Side-chain requirements of a minibinder directed at MreB

A protein surface that mixes charged and nonpolar groups poses two problems for a binder. Covering the nonpolar groups releases water and is generally favorable, but any polar group buried along with them needs a new partner to replace the water it loses. The site considered here is such a surface, formed by helices and loops of the cell shape-determining protein MreB, a bacterial relative of actin. All structures and binding effects described below are computed, not measured.

The target sequence is: MIKWLFKRLGGIWGNEVAVDLGTAQTLIYVKGQGIVLREPSVVAVDERTGEPLAVGIEAKEMLGKTPKGIIAKRPMKDGVIADFELVQEMLYIFLKRVLKKSLIIRPKVLVAVPSGITEVEKRAVRDSAENAGAREVLLVAEPIAAAVGIGLPIEKPTGNMIVDIGGGTTEIAVIALSGIVTNTSIRVAGDEMDEAIVNYVKRKYGLIIGEQTAERVKIEIGNVFPQLEERKMEVRGIDLAGRPKTIELSSKEVREALREPVMQIIEAIKKALEATPPELASDIIDRGVYLSGGGALLKGLDALIREETNLPVKVVDNPQECVALGAGRILEDLERYEKVILKPQHRHTFLR

The starting design, a helical minibinder of 91 residues, is: MSEEEFDPEEFVEEVLELAREYLADGPMDPEREEALANVLWTLGSYPEYAALYRRVREGNLGPREKRAAIKRFALKIDAETLMRVGEELAQ

This is the structural model for those sequences.
Amino acid sequence: MIKWLFKRLGGIWGNEVAVDLGTAQTLIYVKGQGIVLREPSVVAVDERTGEPLAVGIEAKEMLGKTPKGIIAKRPMKDGVIADFELVQEMLYIFLKRVLKKSLIIRPKVLVAVPSGITEVEKRAVRDSAENAGAREVLLVAEPIAAAVGIGLPIEKPTGNMIVDIGGGTTEIAVIALSGIVTNTSIRVAGDEMDEAIVNYVKRKYGLIIGEQTAERVKIEIGNVFPQLEERKMEVRGIDLAGRPKTIELSSKEVREALREPVMQIIEAIKKALEATPPELASDIIDRGVYLSGGGALLKGLDALIREETNLPVKVVDNPQECVALGAGRILEDLERYEKVILKPQHRHTFLR
Amino acid sequence: MSEEEFDPEEFVEEVLELAREYLADGPMDPEREEALANVLWTLGSYPEYAALYRRVREGNLGPREKRAAIKRFALKIDAETLMRVGEELAQ
């Protein structure tokens, strides 16, 4: 008789996880353990069978290099599910990695979602998590999770502005009293910055590079604030005739390439502040803007935002982890954070 | 908390019983249904069952198709494979 299985299914020893299902990365926080998984949101499948061959970092290394019979894809686009089947396969594999074999109990899963998500998109997230193995699915808004992860006192009447620059979207939110007071979301973030570099190099040098090379360039020499000393790096790709070519690219050229997407983000910040009630805007003028997400790591971005907005700007510690950490902290104390949880309906659905 | 030590033979017997209960198409205790769901999720990590469990997880299945996929999975559960799985879980 499986007495130990029944005891665990009674909810006494259930696994609980929080998931930041991002366009660029997926992070998983396990209750009592913290963040234990940090992987690119990429899946490689066999073209003929549809079987997953790799997820995460292995699959990301295949993007732009797709071997015969293998397709590597990003299942998330602009903060939402673009490929339902691939998201659930990726989540299933990630959940199996973080939930050790000694526990065969399907988890309760809290998923962070964009604040502007539609009801149809919420249902897709719930269904994907359930099909990935979740026994129960809870949802929380990403800006709320980010605020909690940063350590902001979201329950207070003080306005806090968070700019979360992810892979596919930048979310700008003002939070007070456990709620989102204003929210602006634009589909300009890390992916559009990478694309801007790809396009620049193609136009100026006739060199074709992949998104992963552009991302590396952005990380290594990207700086959007003018410098006295500029950095350089070699960039390798294929010329328009299909031959290998190497160029030397400067940080000044990368700044030029990035100007448009960065200025769109700055204009969105200005619009978000204009939409903010005056008393909360006063709080933000005093306390500043908290910059989070992977895009917050772009050098000089904080300085440029300060110059363009006249607001204090703080790049949070570990900006790629704020949403996952916040979602995890909410999971650790659901009674405290009850108001931020979207009301899930969990039934006997898996085997019905 | 004190737990009984995991016994692979007991695991095999209980999983087979859960599968038989589901296949009988009668009412099933909700806790036993959840136990079966956990077992299927665990078995889905093994090559012998991965394709069957992937069918169960497909997002576009209606209730009838999902039930049929679970029945097909349950029919393929066998004592020999379960014993190997149970021995691995006991480690």
């Amino acid at each position: 008789m499986i007495k130990w299985l029944f005891k665990r299914l009674g909810g006494i020893w259930g696994n609980e996880v929080a998931v930041d299902l991002g366009t660029a990365q997926t992070l998983i926080y396990v209750k009592g353990q913290g963040i234990v998984l940090r992987e690119p949101s990429v899946v490689a499948v066999d073209e003929r069978t549809g079987e997953p061959l790799a997820v995460g970092i292995e699959a990301k290394e295949m993007l732009g290099k797709t071997p015969k019979g293998i397709i590597a894809k990003r299942p998330m686009k602009d903060g939402v599910i673009a490929d339902f089947e691939l998201v659930q396969e990726m989540l299933y594999i990630f959940l199996k990695r973080v939930l050790k074999k000694s526990l065969i109990i399907r988890p309760k899963v809290l998923v962070a979602v964009p604040s502007g998500i539609t009801e149809v998109e919420k249902r897709a997230v719930r269904d994907s998590a359930e099909n990935a193995g979740a026994r129960e699915v809870l949802l929380v808004a990403e800006p709320i999770a980010a605020a909690v992860g940063i350590g902001l006192p979201i329950e207070k009447p003080t306005g806090n502005m968070i700019v979360d620059i992810g892979g596919g979207t930048t979310e700008i939110a003002v939070i007070a009293l456990s709620g989102i007071v204003t929210n602006t979301s634009i589909r300009v973030a890390g992916d559009e910055m990478d694309e801007a570099i790809v396009n620049y190099v193609k136009r100026k040098y006739g060199l074709i590079i992949g998104e992963q090379t552009a991302e590396r360039v952005k990380i290594e020499i990207g700086n959007v604030f003018p410098q006295l000393e500029e950095r350089k790096m070699e960039v390798r790709g294929i010329d328009l005739a299909g031959r290998p070519k190497t160029i030397e690219l400067s940080s000044k050229e990368v700044r030029e390439a990035l100007r448009e997407p960065v200025m769109q983000i700055i204009e969105a910040i200005k619009k978000a502040l204009e939409a903010t009630p005056p008393e909360l805007a006063s709080d933000i003028i005093d306390r500043g803007v908290y910059l989070s997400g992977g895009g917050a790591l772009l050098k000089g971005l904080d300085a440029l935002i300060r110059e363009e907005t006249n607001l204090p700007v703080k790049v949070v510690d570990n900006p790629q982890e704020c949403v996952a950490l916040g979602a995890g902290r909410i999971l650790e104390d659901l009674e405290r954070y009850e108001k931020v949880i979207l009301k899930p309906q969990h039934r006997h659905t898996f085997l019905r | 908390m004190s737990e009984e030590e995991f016994d692979p033979e007991e695991f095999v017997e209980e999983v087979l019983e859960l599968a038989r209960e589901y296949l009988a198409d009668g009412p099933m205790d909700p806790e036993r249904e959840e136990a079966l769901a956990n077992v299927l999720w665990t078995l889905g990590s093994y090559p012998e069952y991965a394709a069957l469990y992937r069918r169960v997880r497909e997002g576009n299945l209606g209730p009838r198709e999902k039930r049929a996929a679970i029945k097909r999975f349950a029919l393929k559960i066998d004592a020999e494979t379960l014993m190997r799985v149970g021995e691995e879980l006991a480690q």

Each design makes one substitution in the current lead, the best binder up to that point, and is compared with it. The starting design is the first lead.

(1) A37→I is predicted to destabilize the complex with the target. In the current lead, A37 lies in binder helix 2 and rests against target F350 and L351. The isoleucine variant cannot be placed reliably, so its contacts are unknown. A plausible inference is that a methyl group fits this close approach, whereas a larger, β-branched side chain crowds it. Alanine is retained.

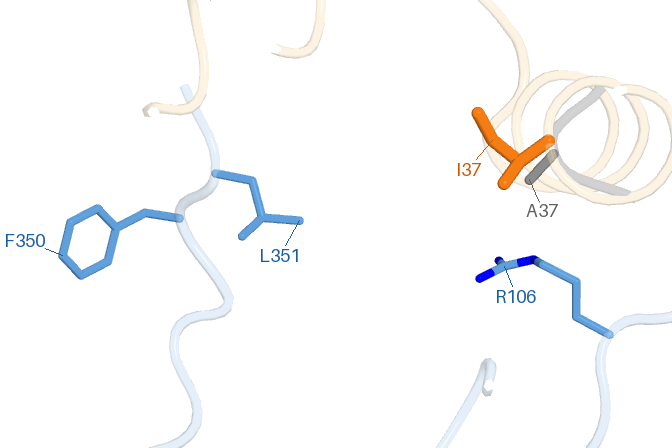
The A37→I site, with the old side chain in gray, the new one in orange, and target R106, F350 and L351 in blue. Only one of the repeated predictions is pictured each time, with dashes for its possible hydrogen bonds; the discussion ignores those that don't recur across predictions.

(2) With R54→H, the binder is expected to bind about as tightly as before. R54, in binder helix 3, forms a salt bridge with target E89 and a hydrogen bond to the backbone of target G50. Histidine gives these up but hydrogen-bonds to E89, while binder E34 gains a contact with target R135. A polar link to E89 may therefore be sufficient without the salt bridge. The lead does not change.

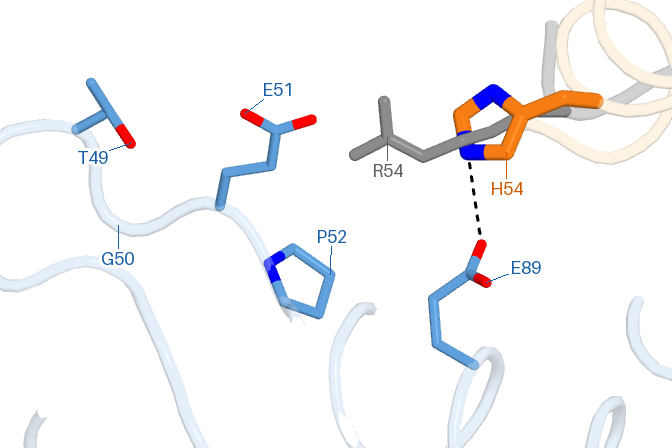
R54→H beside target T49, G50, E51, P52 and E89.

(3) For R57→Q, predicted affinity is far lower than that of the current lead. R57, also in helix 3, forms a salt bridge with target E89, lies against target Y92 and N131, and hydrogen-bonds through its own backbone to target Q88. No dependable arrangement emerges for the variant. Glutamine is shorter and neutral, so it probably sacrifices both the charge pairing and some packing. The substitution is discarded.

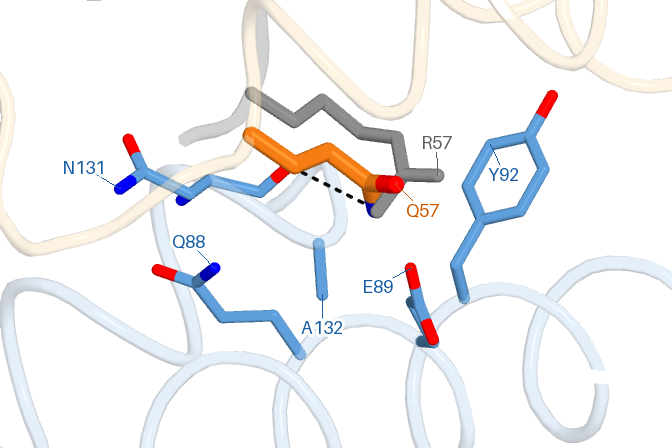
R57→Q with target Q88, E89, Y92, N131 and A132.

(4) In terms of predicted binding, W41→I is a large step backward from the current lead. From binder helix 2, W41 contacts target Y92, K96, R106, P107 and G133, and its backbone hydrogen-bonds to K96. The variant's binding geometry is uncertain, but isoleucine is unlikely to span the same patch. The broad, flat indole of tryptophan suits aromatic rings, proline and the aliphatic stems of basic residues alike. W41 stays.

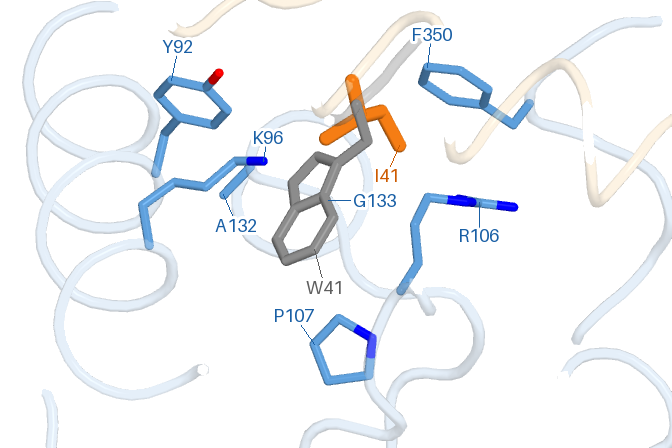
W41→I, with the variant superimposed on the earlier design's pose, among target Y92, K96, R106, P107, A132, G133 and F350.

(5) The E34→K variant is predicted to lose affinity. E34, in binder helix 2, pairs with target R106 in a salt bridge. Although the modelled lysine contacts are too uncertain to interpret, reversing the charge presumably replaces that attraction with repulsion. The lead keeps its glutamate.

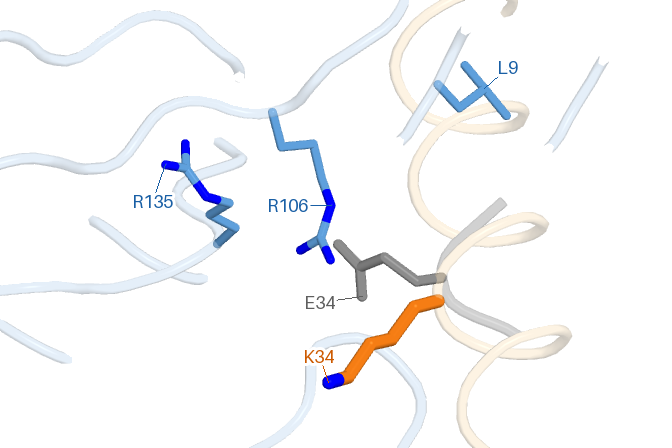
E34→K near target L9, R106 and R135.

(6) N38→I is computed to destabilize the complex severely. N38, one turn further along helix 2, sits against target I104 and I105 and hydrogen-bonds to the backbone of target R106. Isoleucine resembles those nonpolar neighbors, but its side chain cannot form hydrogen bonds. In the absence of a trustworthy structure, an unpartnered target backbone group and a poor fit of the branched side chain are both possible causes. The change is not carried forward.

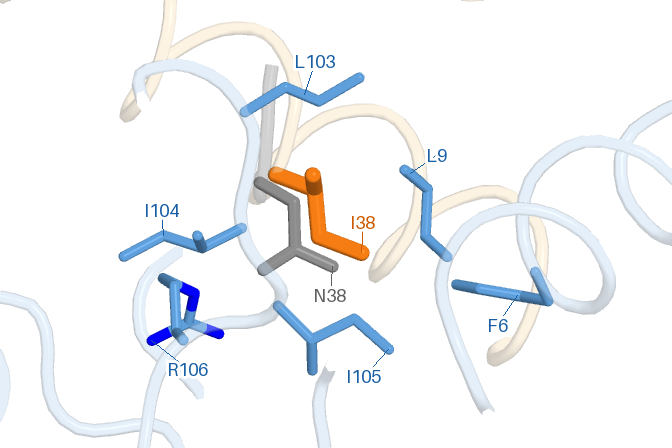
N38→I alongside target F6, L9 and L103 to R106.

(7) With R54→V, the binder is expected to bind far less tightly. Valine can reproduce neither the arginine's salt bridge to target E89 nor its hydrogen bond to the target G50 backbone, and where the variant settles is unclear. Since histidine is tolerated, the position seems to need a side chain long and polar enough to engage E89, though not necessarily arginine. R54 remains.

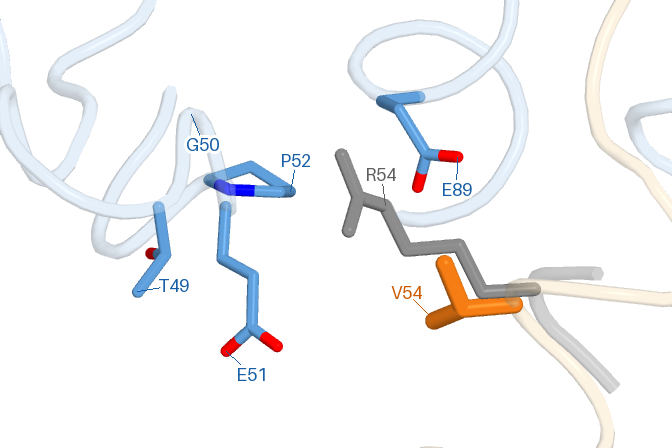
R54→V with target T49 to P52 and E89.

(8) The modelled affinity of the N38→F variant falls far below that of the current lead. This complex is also poorly defined. Phenylalanine, like isoleucine, lacks the amide with which N38 bonds to the backbone of target R106, and its ring may crowd target I104 and I105. Large losses with two differently shaped hydrophobic residues suggest that this position calls for a compact polar group. Asparagine is kept.

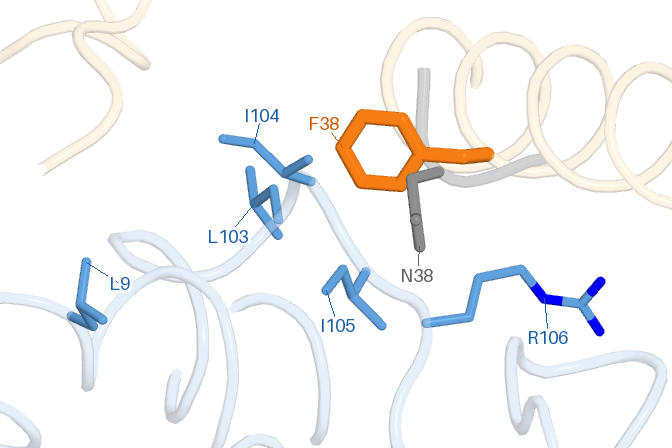
N38→F next to target L9 and L103 to R106.

(9) In terms of computed binding, R57→K is a step backward from the current lead. Lysine preserves the positive charge that complements target E89, and the loss is smaller than with glutamine, although its contacts cannot be assigned with confidence. Together, the two variants suggest that charge is only part of the contribution. The flat guanidinium of arginine may be better at reaching E89 while the side chain lies against target Y92 and N131. The starting design is still the lead.

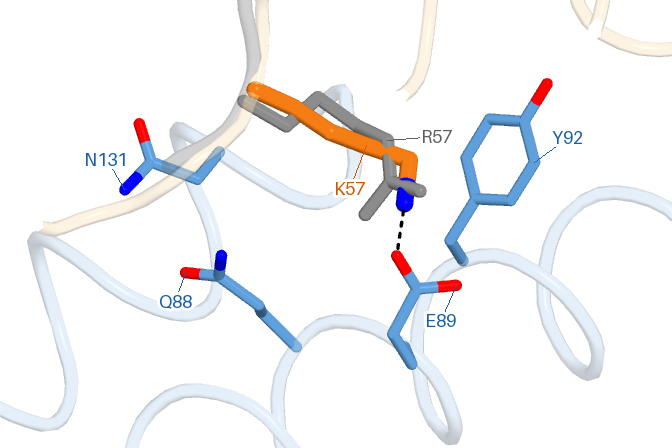
R57→K among target Q88, E89, Y92 and N131.

(10) The E58→S variant is predicted to gain affinity. E58, in the binder loop after helix 3, only grazes target E85, Q88 and N131, whereas serine makes a hydrogen bond to E85. The benefit probably comes from exchanging a carboxylate near another carboxylate for a small, neutral hydrogen-bond donor. This design becomes the current lead.

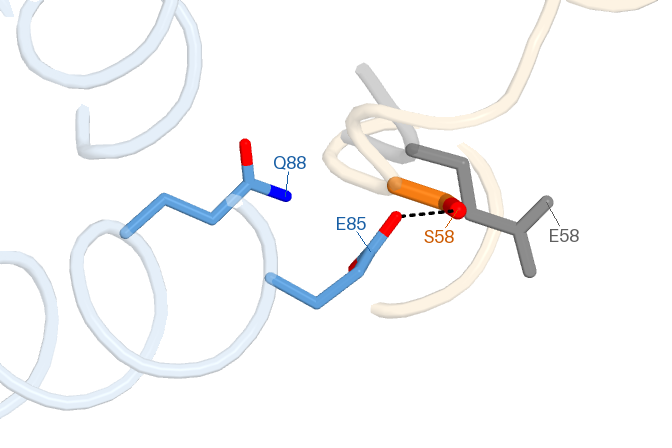
E58→S with target E85 and Q88.

(11) A74→L, added to the lead carrying S58, is predicted to stabilize the complex. Position 74 lies in binder helix 4, and neither alanine nor leucine makes a persistent contact with the target, so the contacts do not explain the gain. Better packing within the binder is one untested possibility. L74 is carried forward with S58.

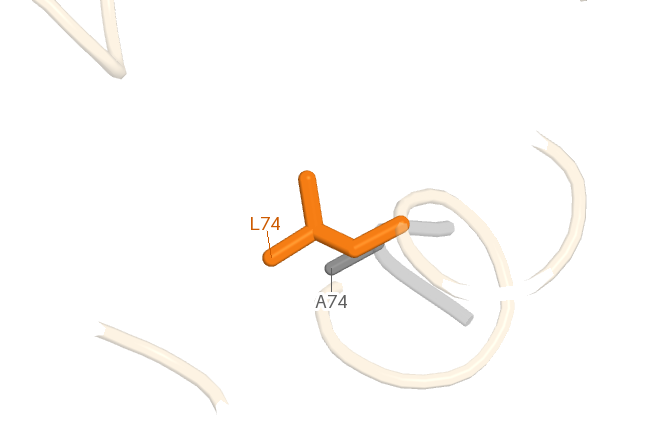
A74→L, with no target residue near enough to be drawn.

(12) With G59→L, the binder is expected to bind much more tightly. G59, in the same loop as S58, offers only a hydrogen bond from its backbone to target E85. Leucine keeps this bond and nestles against target F84, Q88, D127, S128 and N131. Nearby, binder R57 now bonds to Q88 through its side chain instead of its backbone, which bonds to N131, and binder N60 loses a hydrogen bond to E85. The gain most likely reflects burial of surface that glycine leaves uncovered, perhaps helped by this rearrangement. L59 joins S58 and L74 in the current lead.

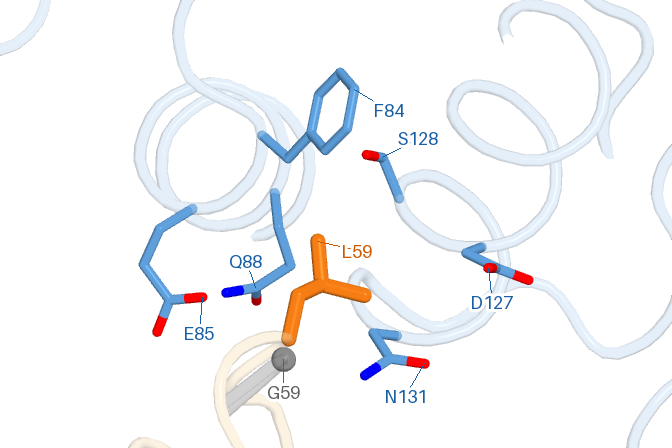
G59→L among target F84, E85, Q88, D127, S128 and N131.

(13) For L89→R, predicted affinity is similar to that of the current lead. L89, in binder helix 5, touches target I104 and hydrogen-bonds through its backbone to target R8. Arginine loses the bond to R8 but still touches I104, and it both contacts target S102 and bonds to that residue's backbone. Binder E3 also comes to rest against R8. These gains and losses appear to cancel, and the lead keeps leucine.

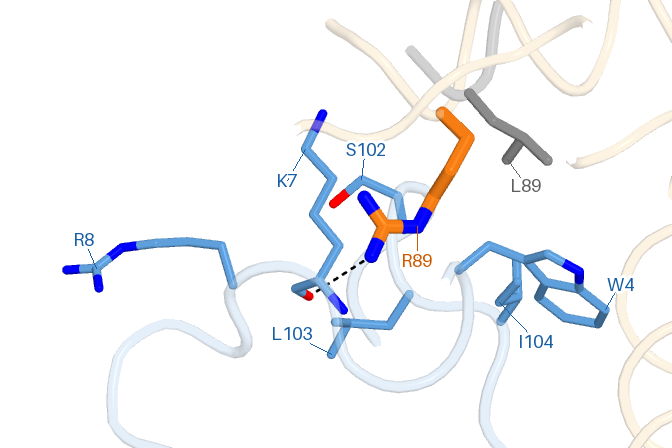
L89→R with target W4, K7, R8, S102, L103 and I104.

The best design overall is E58→S/A74→L/G59→L, which is predicted to bind far more tightly than the starting design and has a confidently modelled interface.

Its sequence is: MSEEEFDPEEFVEEVLELAREYLADGPMDPEREEALANVLWTLGSYPEYAALYRRVRSLNLGPREKRAAIKRFLLKIDAETLMRVGEELAQ

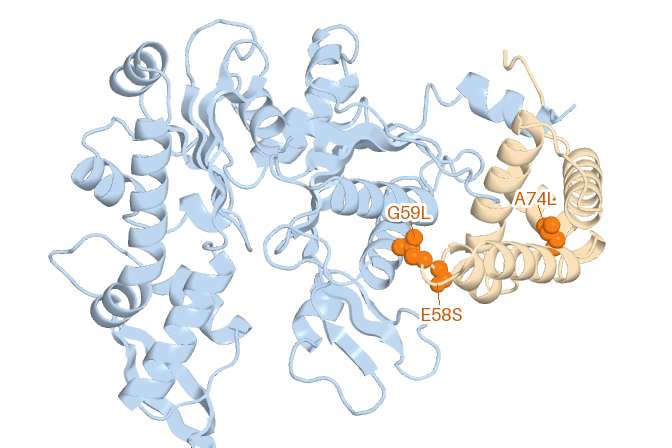
The whole final complex, with the target in pale blue, the binder in pale orange, and the side chains that differ from the start as orange spheres.

Against this surface of MreB, the predictions favor an interface carried by binder helix 2, helix 3 and the loop that follows. On helix 2, they favor an acid at position 34 facing target R106, a small residue at 37 beside target L351, a compact amide at 38 for the target backbone, and a broad aromatic ring at 41. On helix 3, arginine is preferred at 57, where it combines a salt bridge to target E89 with packing against target Y92. Position 54 accepts arginine or histidine, although in the final model R54 simply lies against target E51, P52 and E89, so reach may matter as much as polar bonding.

In the loop, the predictions favor a small hydrogen-bond donor at 58 for target E85 and a nonpolar side chain at 59 to cover the patch around target F84. Leucine is preferred to alanine at 74, away from the interface, and position 89 tolerates leucine or arginine. The changes to avoid are placing like charges opposite target R106 or E85, adding branched bulk at 37, making 38 hydrophobic, shrinking 41 or 54 to a branched aliphatic residue, and replacing R57, even with lysine.